Nanobody recognition of an Smr domain-containing protein

The starting design is a nanobody (VHH) modelled against a helical face of an Smr domain-containing protein from unclassified Gammaproteobacteria.

Target sequence: MKRFQERGIECLDLHGVRHHEVEEVVLDFCLSQQNFIPLKIICGNSKKMIDLCEKSLNNSEITYQMQRYGIILITKI

Starting nanobody: QVQLQESGGGVVGPGGSLRLACAFSGRTSGIKMAAWFRQTPGEERDFVAAIMMRSKRPSYGDFVEGRFTITRDNAKNTVNLQMNFLKPEDTADYYCAALASGDSGKIREYWGQGTQVTVSS

Predicted complex (target, then binder):
Amino acid sequence: MKRFQERGIECLDLHGVRHHEVEEVVLDFCLSQQNFIPLKIICGNSKKMIDLCEKSLNNSEITYQMQRYGIILITKI
Amino acid sequence: QVQLQESGGGVVGPGGSLRLACAFSGRTSGIKMAAWFRQTPGEERDFVAAIMMRSKRPSYGDFVEGRFTITRDNAKNTVNLQMNFLKPEDTADYYCAALASGDSGKIREYWGQGTQVTVSS
Repeated sequence: MKRFQERGIECLDLHGVRHHEVEEVVLDFCLSQQNFIPLKIICGNSKKMIDLCEKSLNNSEITYQMQRYGIILITKI
Repeated sequence: QVQLQESGGGVVGPGGSLRLACAFSGRTSGIKMAAWFRQTPGEERDFVAAIMMRSKRPSYGDFVEGRFTITRDNAKNTVNLQMNFLKPEDTADYYCAALASGDSGKIREYWGQGTQVTVSS
């Protein structure tokens, strides 16, 4: 996975993240960067990656929206 | 449902070491990750370190610069922060946090009460 900043927004790219690691990676990103909301998670064109990321977020009290296909914006933690 | 209690804070000189511990009690089976944050008065909490409960993978804030190590002790149900080469800017209240399942079944943040670390210059 790769973390970077783009136009003042902290971003997490899930490319190359193994499916069983997605929850831990997403939760770690949200917790460690919570001062910098909104946060962006880039799932790419993989329906499976998008589903895993959304499942992780839906199992938590983290609020998000799909900004566009494969791009998730974290708005409240 | 889960309770967190920090210990190990204190006063040390620059370059010194301290070891913080966070003890979990109550409903501990749902903990997904634990973390340390620190806060000075009037500022937001800063991320220090986290450890994932399943994988044991650690992560650290940039200011740590290899000086701190987070570890888990499963037998004691604790998460520890070894802090070395302490600097005056490390002076803060240190809080343990956990992401764990709450009453609703959803994962949420839980926080301890804090332990003061003072590095006197």

Numbering runs sequentially along each chain, without an antibody scheme. The nanobody's CDR1 and CDR2 loops lie along the target helix bearing Glu23, Glu24, Leu27, Asp28 and Leu31. CDR3 reaches target Leu27 and Leu31 and pairs its backbone with target Asn59 and Glu61, while the framework meets target Leu31, Ser32 and Asn35.

All structures and effects here are inferred from computer predictions, not measured. Every swap is made in the nanobody, on the best design so far, called the incumbent.

Round 1. Met33Ile/Ile107Arg/Glu109Leu changes residues lying against target Leu27, Asp28 and Leu31 (Met33), Asn59 to Glu61 (Ile107), and Leu31 and Gln34 (Glu109). Scored against the target, the variant gains predicted affinity and becomes the incumbent. Arg107 keeps the backbone pairing, adding a salt bridge to target Glu23 and a hydrogen bond to Ser60. Ile33 and Leu109 both touch target Leu31. Charge pairing and hydrophobic fit may each help, but their shares cannot be separated.

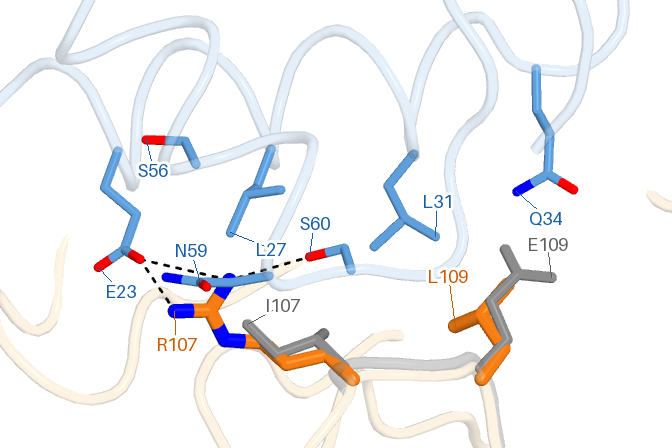
Ile107Arg/Glu109Leu near target Glu23, Leu31 and Asn59, with old side chains gray, new ones orange and target residues blue. Dashes in these pictures mark polar contacts in a single prediction; the description keeps to bonds found in a majority of the models.

Round 2. Leu109Met alters a CDR3 residue resting on target Leu31. In the prediction, it appears to compromise binding and is dropped. Met109 still reaches that leucine, but nanobody residues 107 and 108 lose contact with target Glu61. The more flexible side chain may support the loop less well.

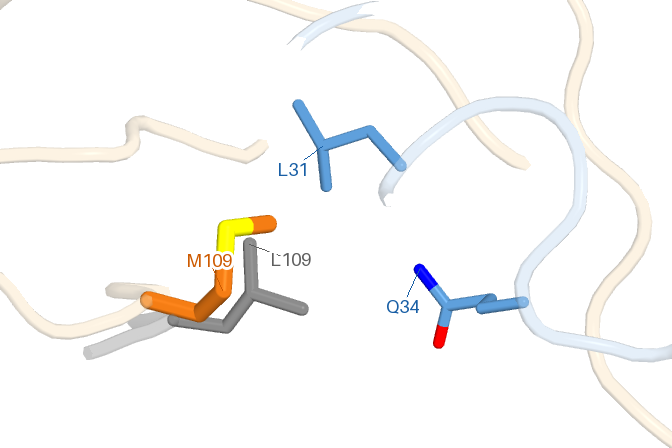
Leu109Met beside target Leu31 and Gln34.

Round 3. In Lys32Arg/Ala35Gly/Arg57Ser, the outgoing Lys32 forms a salt bridge with target Glu23, Ala35 grazes target Leu31, and Arg57 has no steady partner. The variant shows much poorer predicted binding and is discarded. The model cannot place it reliably, so contacts offer no explanation.

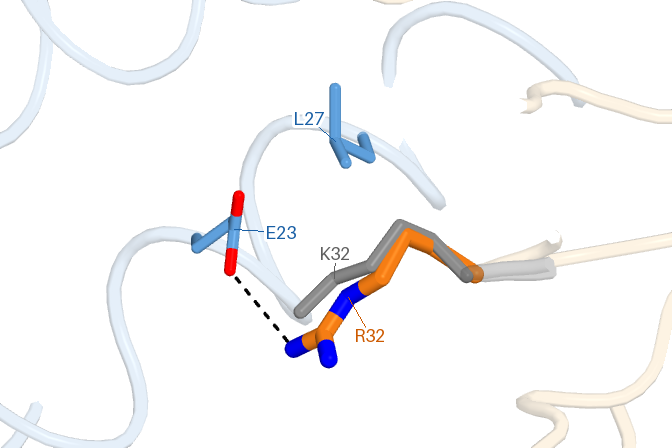
Lys32Arg near target Glu23 and Leu27.

Round 4. Ile33Lys/Leu99Thr/Arg107Tyr replaces two hydrophobic neighbours of target Leu27, along with the arginine that pairs with target Glu23. The bottom line is far poorer predicted binding, and the incumbent stays. No dependable pose emerges. Polar groups facing the leucine and the loss of a charge pair are both possible causes.

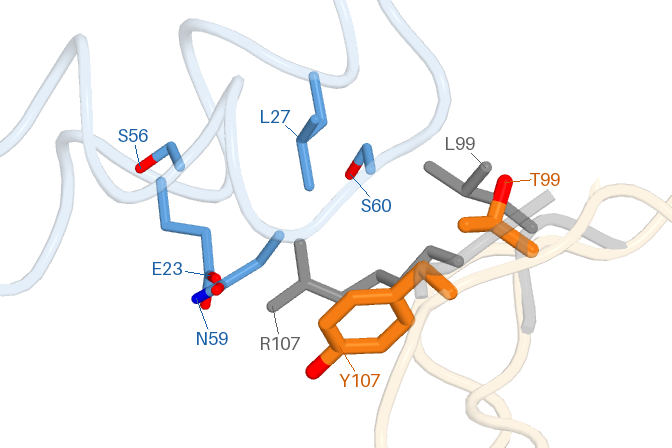
Arg107Tyr/Leu99Thr, laid onto the earlier design's pose, near target Glu23, Leu27 and Asn59.

Round 5. Lys32Leu/Met53Ser/Arg54Leu exchanges the lysine paired with target Glu23, a methionine skimming target Glu24, and an arginine with a backbone hydrogen bond to Glu24. This variant is predicted to bind more tightly and becomes the incumbent. Leu32 lies against both glutamates, Leu54 keeps the backbone bond and leans on Glu24, and Ile33 extends to target Glu24 and Asp28. Together the swaps suggest that covering the glutamates' carbon stems can outweigh a salt bridge, perhaps because Arg107 still balances Glu23.

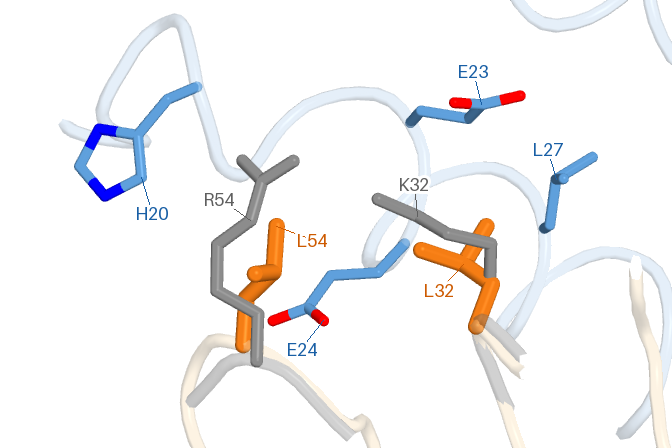
Arg54Leu/Lys32Leu near target His20, Glu23 and Glu24, with the old binder laid onto the new pose.

Round 6. Consider Ile33Val/Gly105Thr/Arg107Leu. Ile33 spans the target helix from Glu24 to Leu31, Gly105 brushes target Asn59, and Arg107 links target Glu23, Asn59 and Ser60. The combination sharply worsens predicted binding and is set aside. Val33 only skims target Leu31, while Leu107 keeps the backbone bond to Asn59 but cannot form the salt bridge. Leaving Glu23 without a positive partner may contribute.

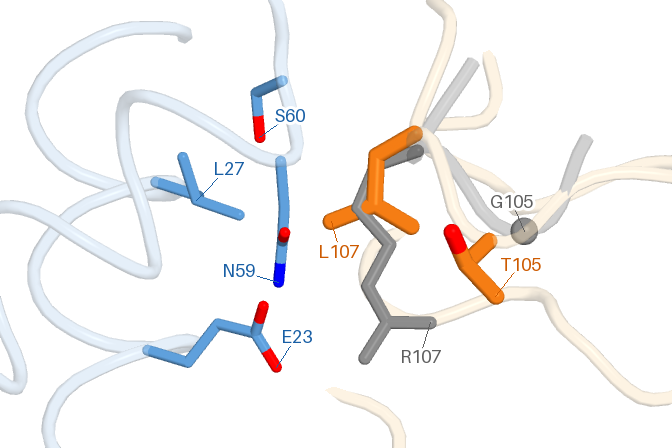
Arg107Leu/Gly105Thr near target Glu23, Asn59 and Ser60.

Round 7. Met52Leu/Lys56Gly/Arg107His changes the methionine covering target Glu24, Val25 and Asp28, a lysine with no regular contact, and Arg107 again. The variant loses predicted affinity and is not kept. Leu52 misses target Val25, and His107 offers Glu23 a hydrogen bond in place of the salt bridge. Histidine, shorter and mostly neutral, may be an incomplete substitute, though the swaps are not separated.

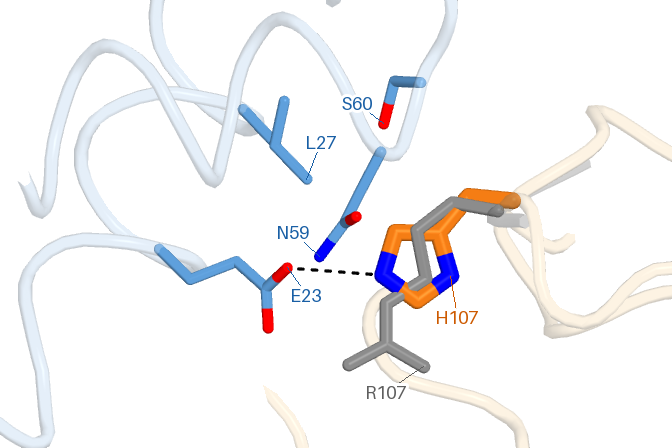
Arg107His among target Glu23, Leu27, Asn59 and Ser60.

Round 8. Ser59Asp replaces a CDR2 serine that hydrogen-bonds to target Asp28. In the model, it appears to boost binding and joins the incumbent. Asp59 forms a salt bridge with target Arg3 while sitting against the like-charged Asp28. The attraction evidently outweighs the repulsion, perhaps because the arginine offsets both acids.

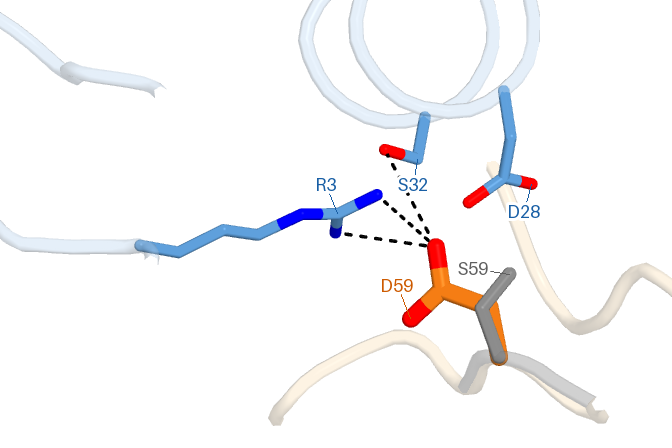
Ser59Asp near target Arg3, Asp28 and Ser32.

Round 9. Met52Arg puts a charge where methionine lies over target Glu24 and Asp28. The variant shows far poorer predicted binding and is dropped. Arg52 gains a salt bridge to target Asp28 and touches Val25, while Arg107 loses its packing against target Asn59. The new pair may not repay the cost of fitting a bulky, charged group here.

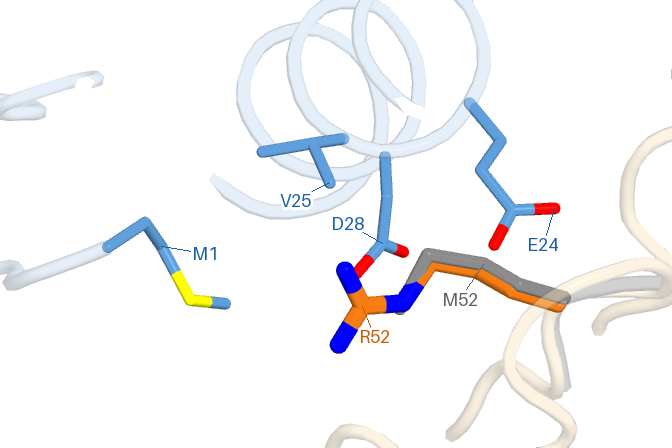
Met52Arg near target Glu24, Val25 and Asp28.

Round 10. Arg57His/Asp59Ser/Lys106Leu alters residues that graze target Met1, pair with target Arg3 and touch target Asn59, respectively. The net result is much poorer predicted binding, so the incumbent stands. Ser59 regains its bond to target Asp28 but gives up Arg3, and both residues 106 and 107 lose target Asn59. Reversing round 8 probably accounts for part of the loss, and a loosened CDR3 may add to it.

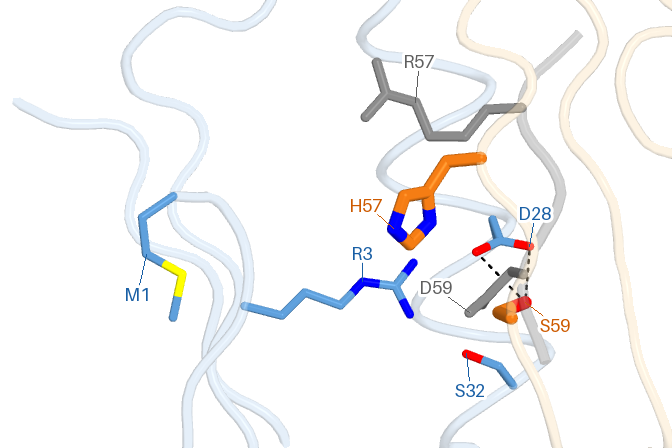
Asp59Ser/Arg57His near target Met1, Arg3 and Asp28.

Round 11. Asp59Leu removes the acid lying by target Arg3 and Asp28. The variant is predicted to bind far more loosely and is discarded. Leu59 makes only glancing contact with target Arg3, Asp28 and Ser32. Relieving the repulsion seemingly counts for little when the salt bridge goes too.

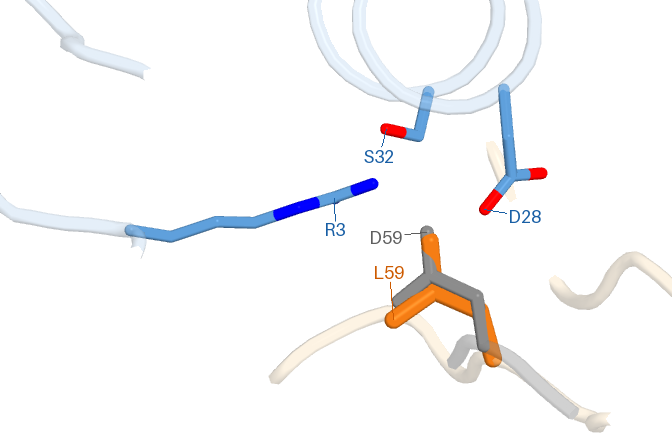
Asp59Leu near target Arg3, Asp28 and Ser32.

Round 12. Consider Ser53Arg/Ser55Arg/Asp59Arg, which replaces two CDR2 serines hydrogen-bonded to target Glu24 and the partner of target Arg3. It greatly worsens predicted binding and is not kept. Arg55 pairs with target Glu21 and Arg59 with target Asp28, but the serine's side-chain bond to Glu24 disappears and Arg59 crowds the like-charged Arg3. These costs may exceed what the new salt bridges return.

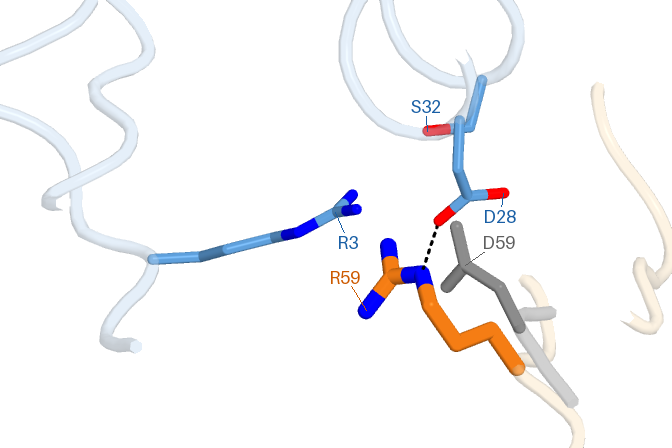
Asp59Arg near target Arg3, Asp28 and Ser32.

Round 13. Ile33Leu/Ser53Ala/Leu109Phe changes residues contacting target Glu24, Leu27 and Asp28 (Ile33), Glu24 (Ser53) and Leu31 (Leu109). The variant suffers a large loss in predicted affinity, leaving the incumbent in place. On the target, Leu33 retains only Asp28, Ala53 loses the backbone bond to Glu24, and Phe109 still meets Leu31. A poorer fit along the helix is plausible, but no single swap can be blamed.

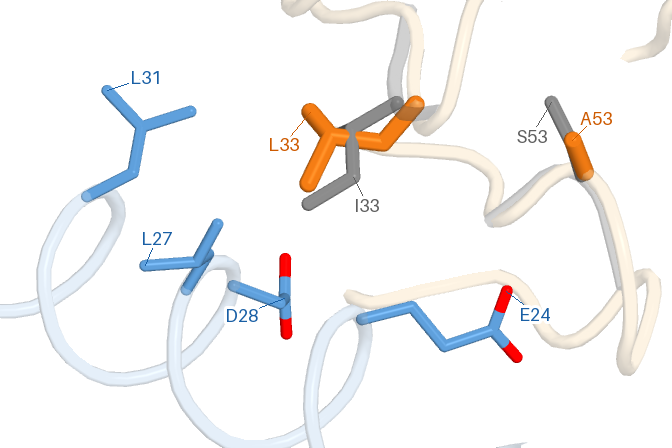
Ile33Leu/Ser53Ala along target Glu24, Leu27, Asp28 and Leu31.

Round 14. Ile33Arg/Ser53Tyr/Leu54Lys replaces three residues gathered around target Glu24, with Ile33 also reaching Leu27 and Asp28. By prediction, it appears to compromise binding severely and is dropped. The pose is too uncertain to read. As in round 4, a positive charge at position 33 accompanies the loss, but never on its own.

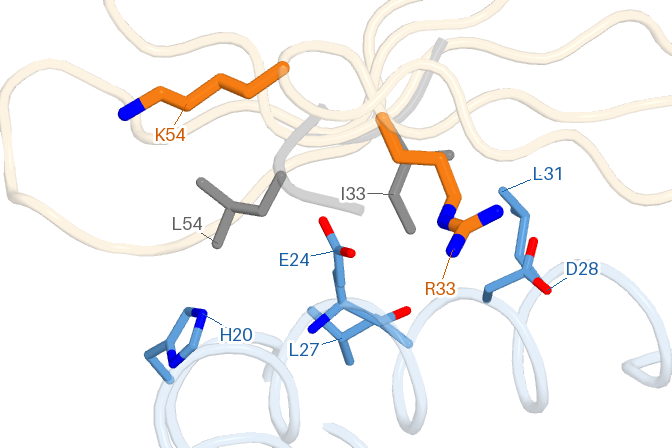
Ile33Arg/Leu54Lys, laid onto the earlier design's pose, near target Glu24, Leu27 and Asp28.

Round 15. Met52Ile changes the side chain over target Glu24 and Asp28. The variant shows much poorer predicted binding and is set aside. Ile52 touches the same residues, but nearby Ser55 loses its hydrogen bonds to target Glu24. Branching close to the backbone may displace CDR2 where the slender methionine fits.

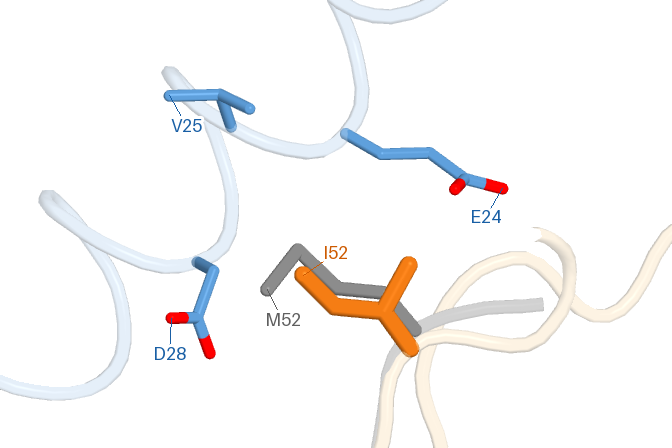
Met52Ile near target Glu24, Val25 and Asp28.

Round 16. Ile33Val shortens the CDR1 residue touching target Glu24, Leu27 and Asp28. On balance, predicted binding is essentially unaffected, and the incumbent stays. Val33 keeps only target Glu24, while Met52 picks up target Val25. This tolerance suggests that the loss in round 6 owes more to its CDR3 swaps, although the background differs slightly.

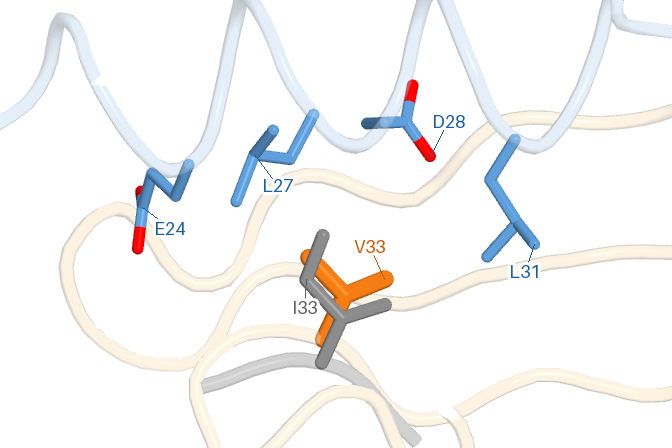
Ile33Val along target Glu24, Leu27, Asp28 and Leu31.

The best design overall is the incumbent from round 8, carrying Lys32Leu/Met33Ile/Met53Ser/Arg54Leu/Ser59Asp/Ile107Arg/Glu109Leu. It is predicted to bind far better than the start, with a confidently modelled interface.

Final nanobody: QVQLQESGGGVVGPGGSLRLACAFSGRTSGILIAAWFRQTPGEERDFVAAIMSLSKRPDYGDFVEGRFTITRDNAKNTVNLQMNFLKPEDTADYYCAALASGDSGKRRLYWGQGTQVTVSS

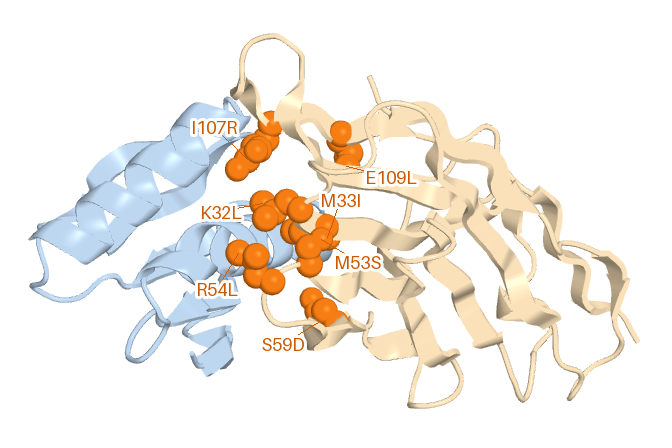
The final complex, with the target pale blue, the nanobody pale orange and side chains that differ from the start as orange spheres.

Against this target, the predictions favor hydrophobic cover along the acidic helix, with selectively placed charges. Single swaps give the clearest preferences: aspartate at nanobody position 59 facing target Arg3, slender methionine at 52 over target Glu24 and Asp28, leucine over methionine at 109 against target Leu31, and isoleucine or valine at 33.

Combined swaps support arginine at nanobody position 107, which reaches target Glu23 while its backbone pairs with Asn59. They also support leucines at 32 and 54 and serines at 53 and 55 around target Glu24. Nanobody Leu99 and the framework's Phe37 complete the cover of target Leu27 and Leu31.

The predictions disfavor arginine or isoleucine at position 52 and leucine at 59. Less certainly, they disfavor positive charges at 33, 55 and 59. An acidic surface does not reward every added arginine: several variants gain salt bridges and still lose predicted affinity.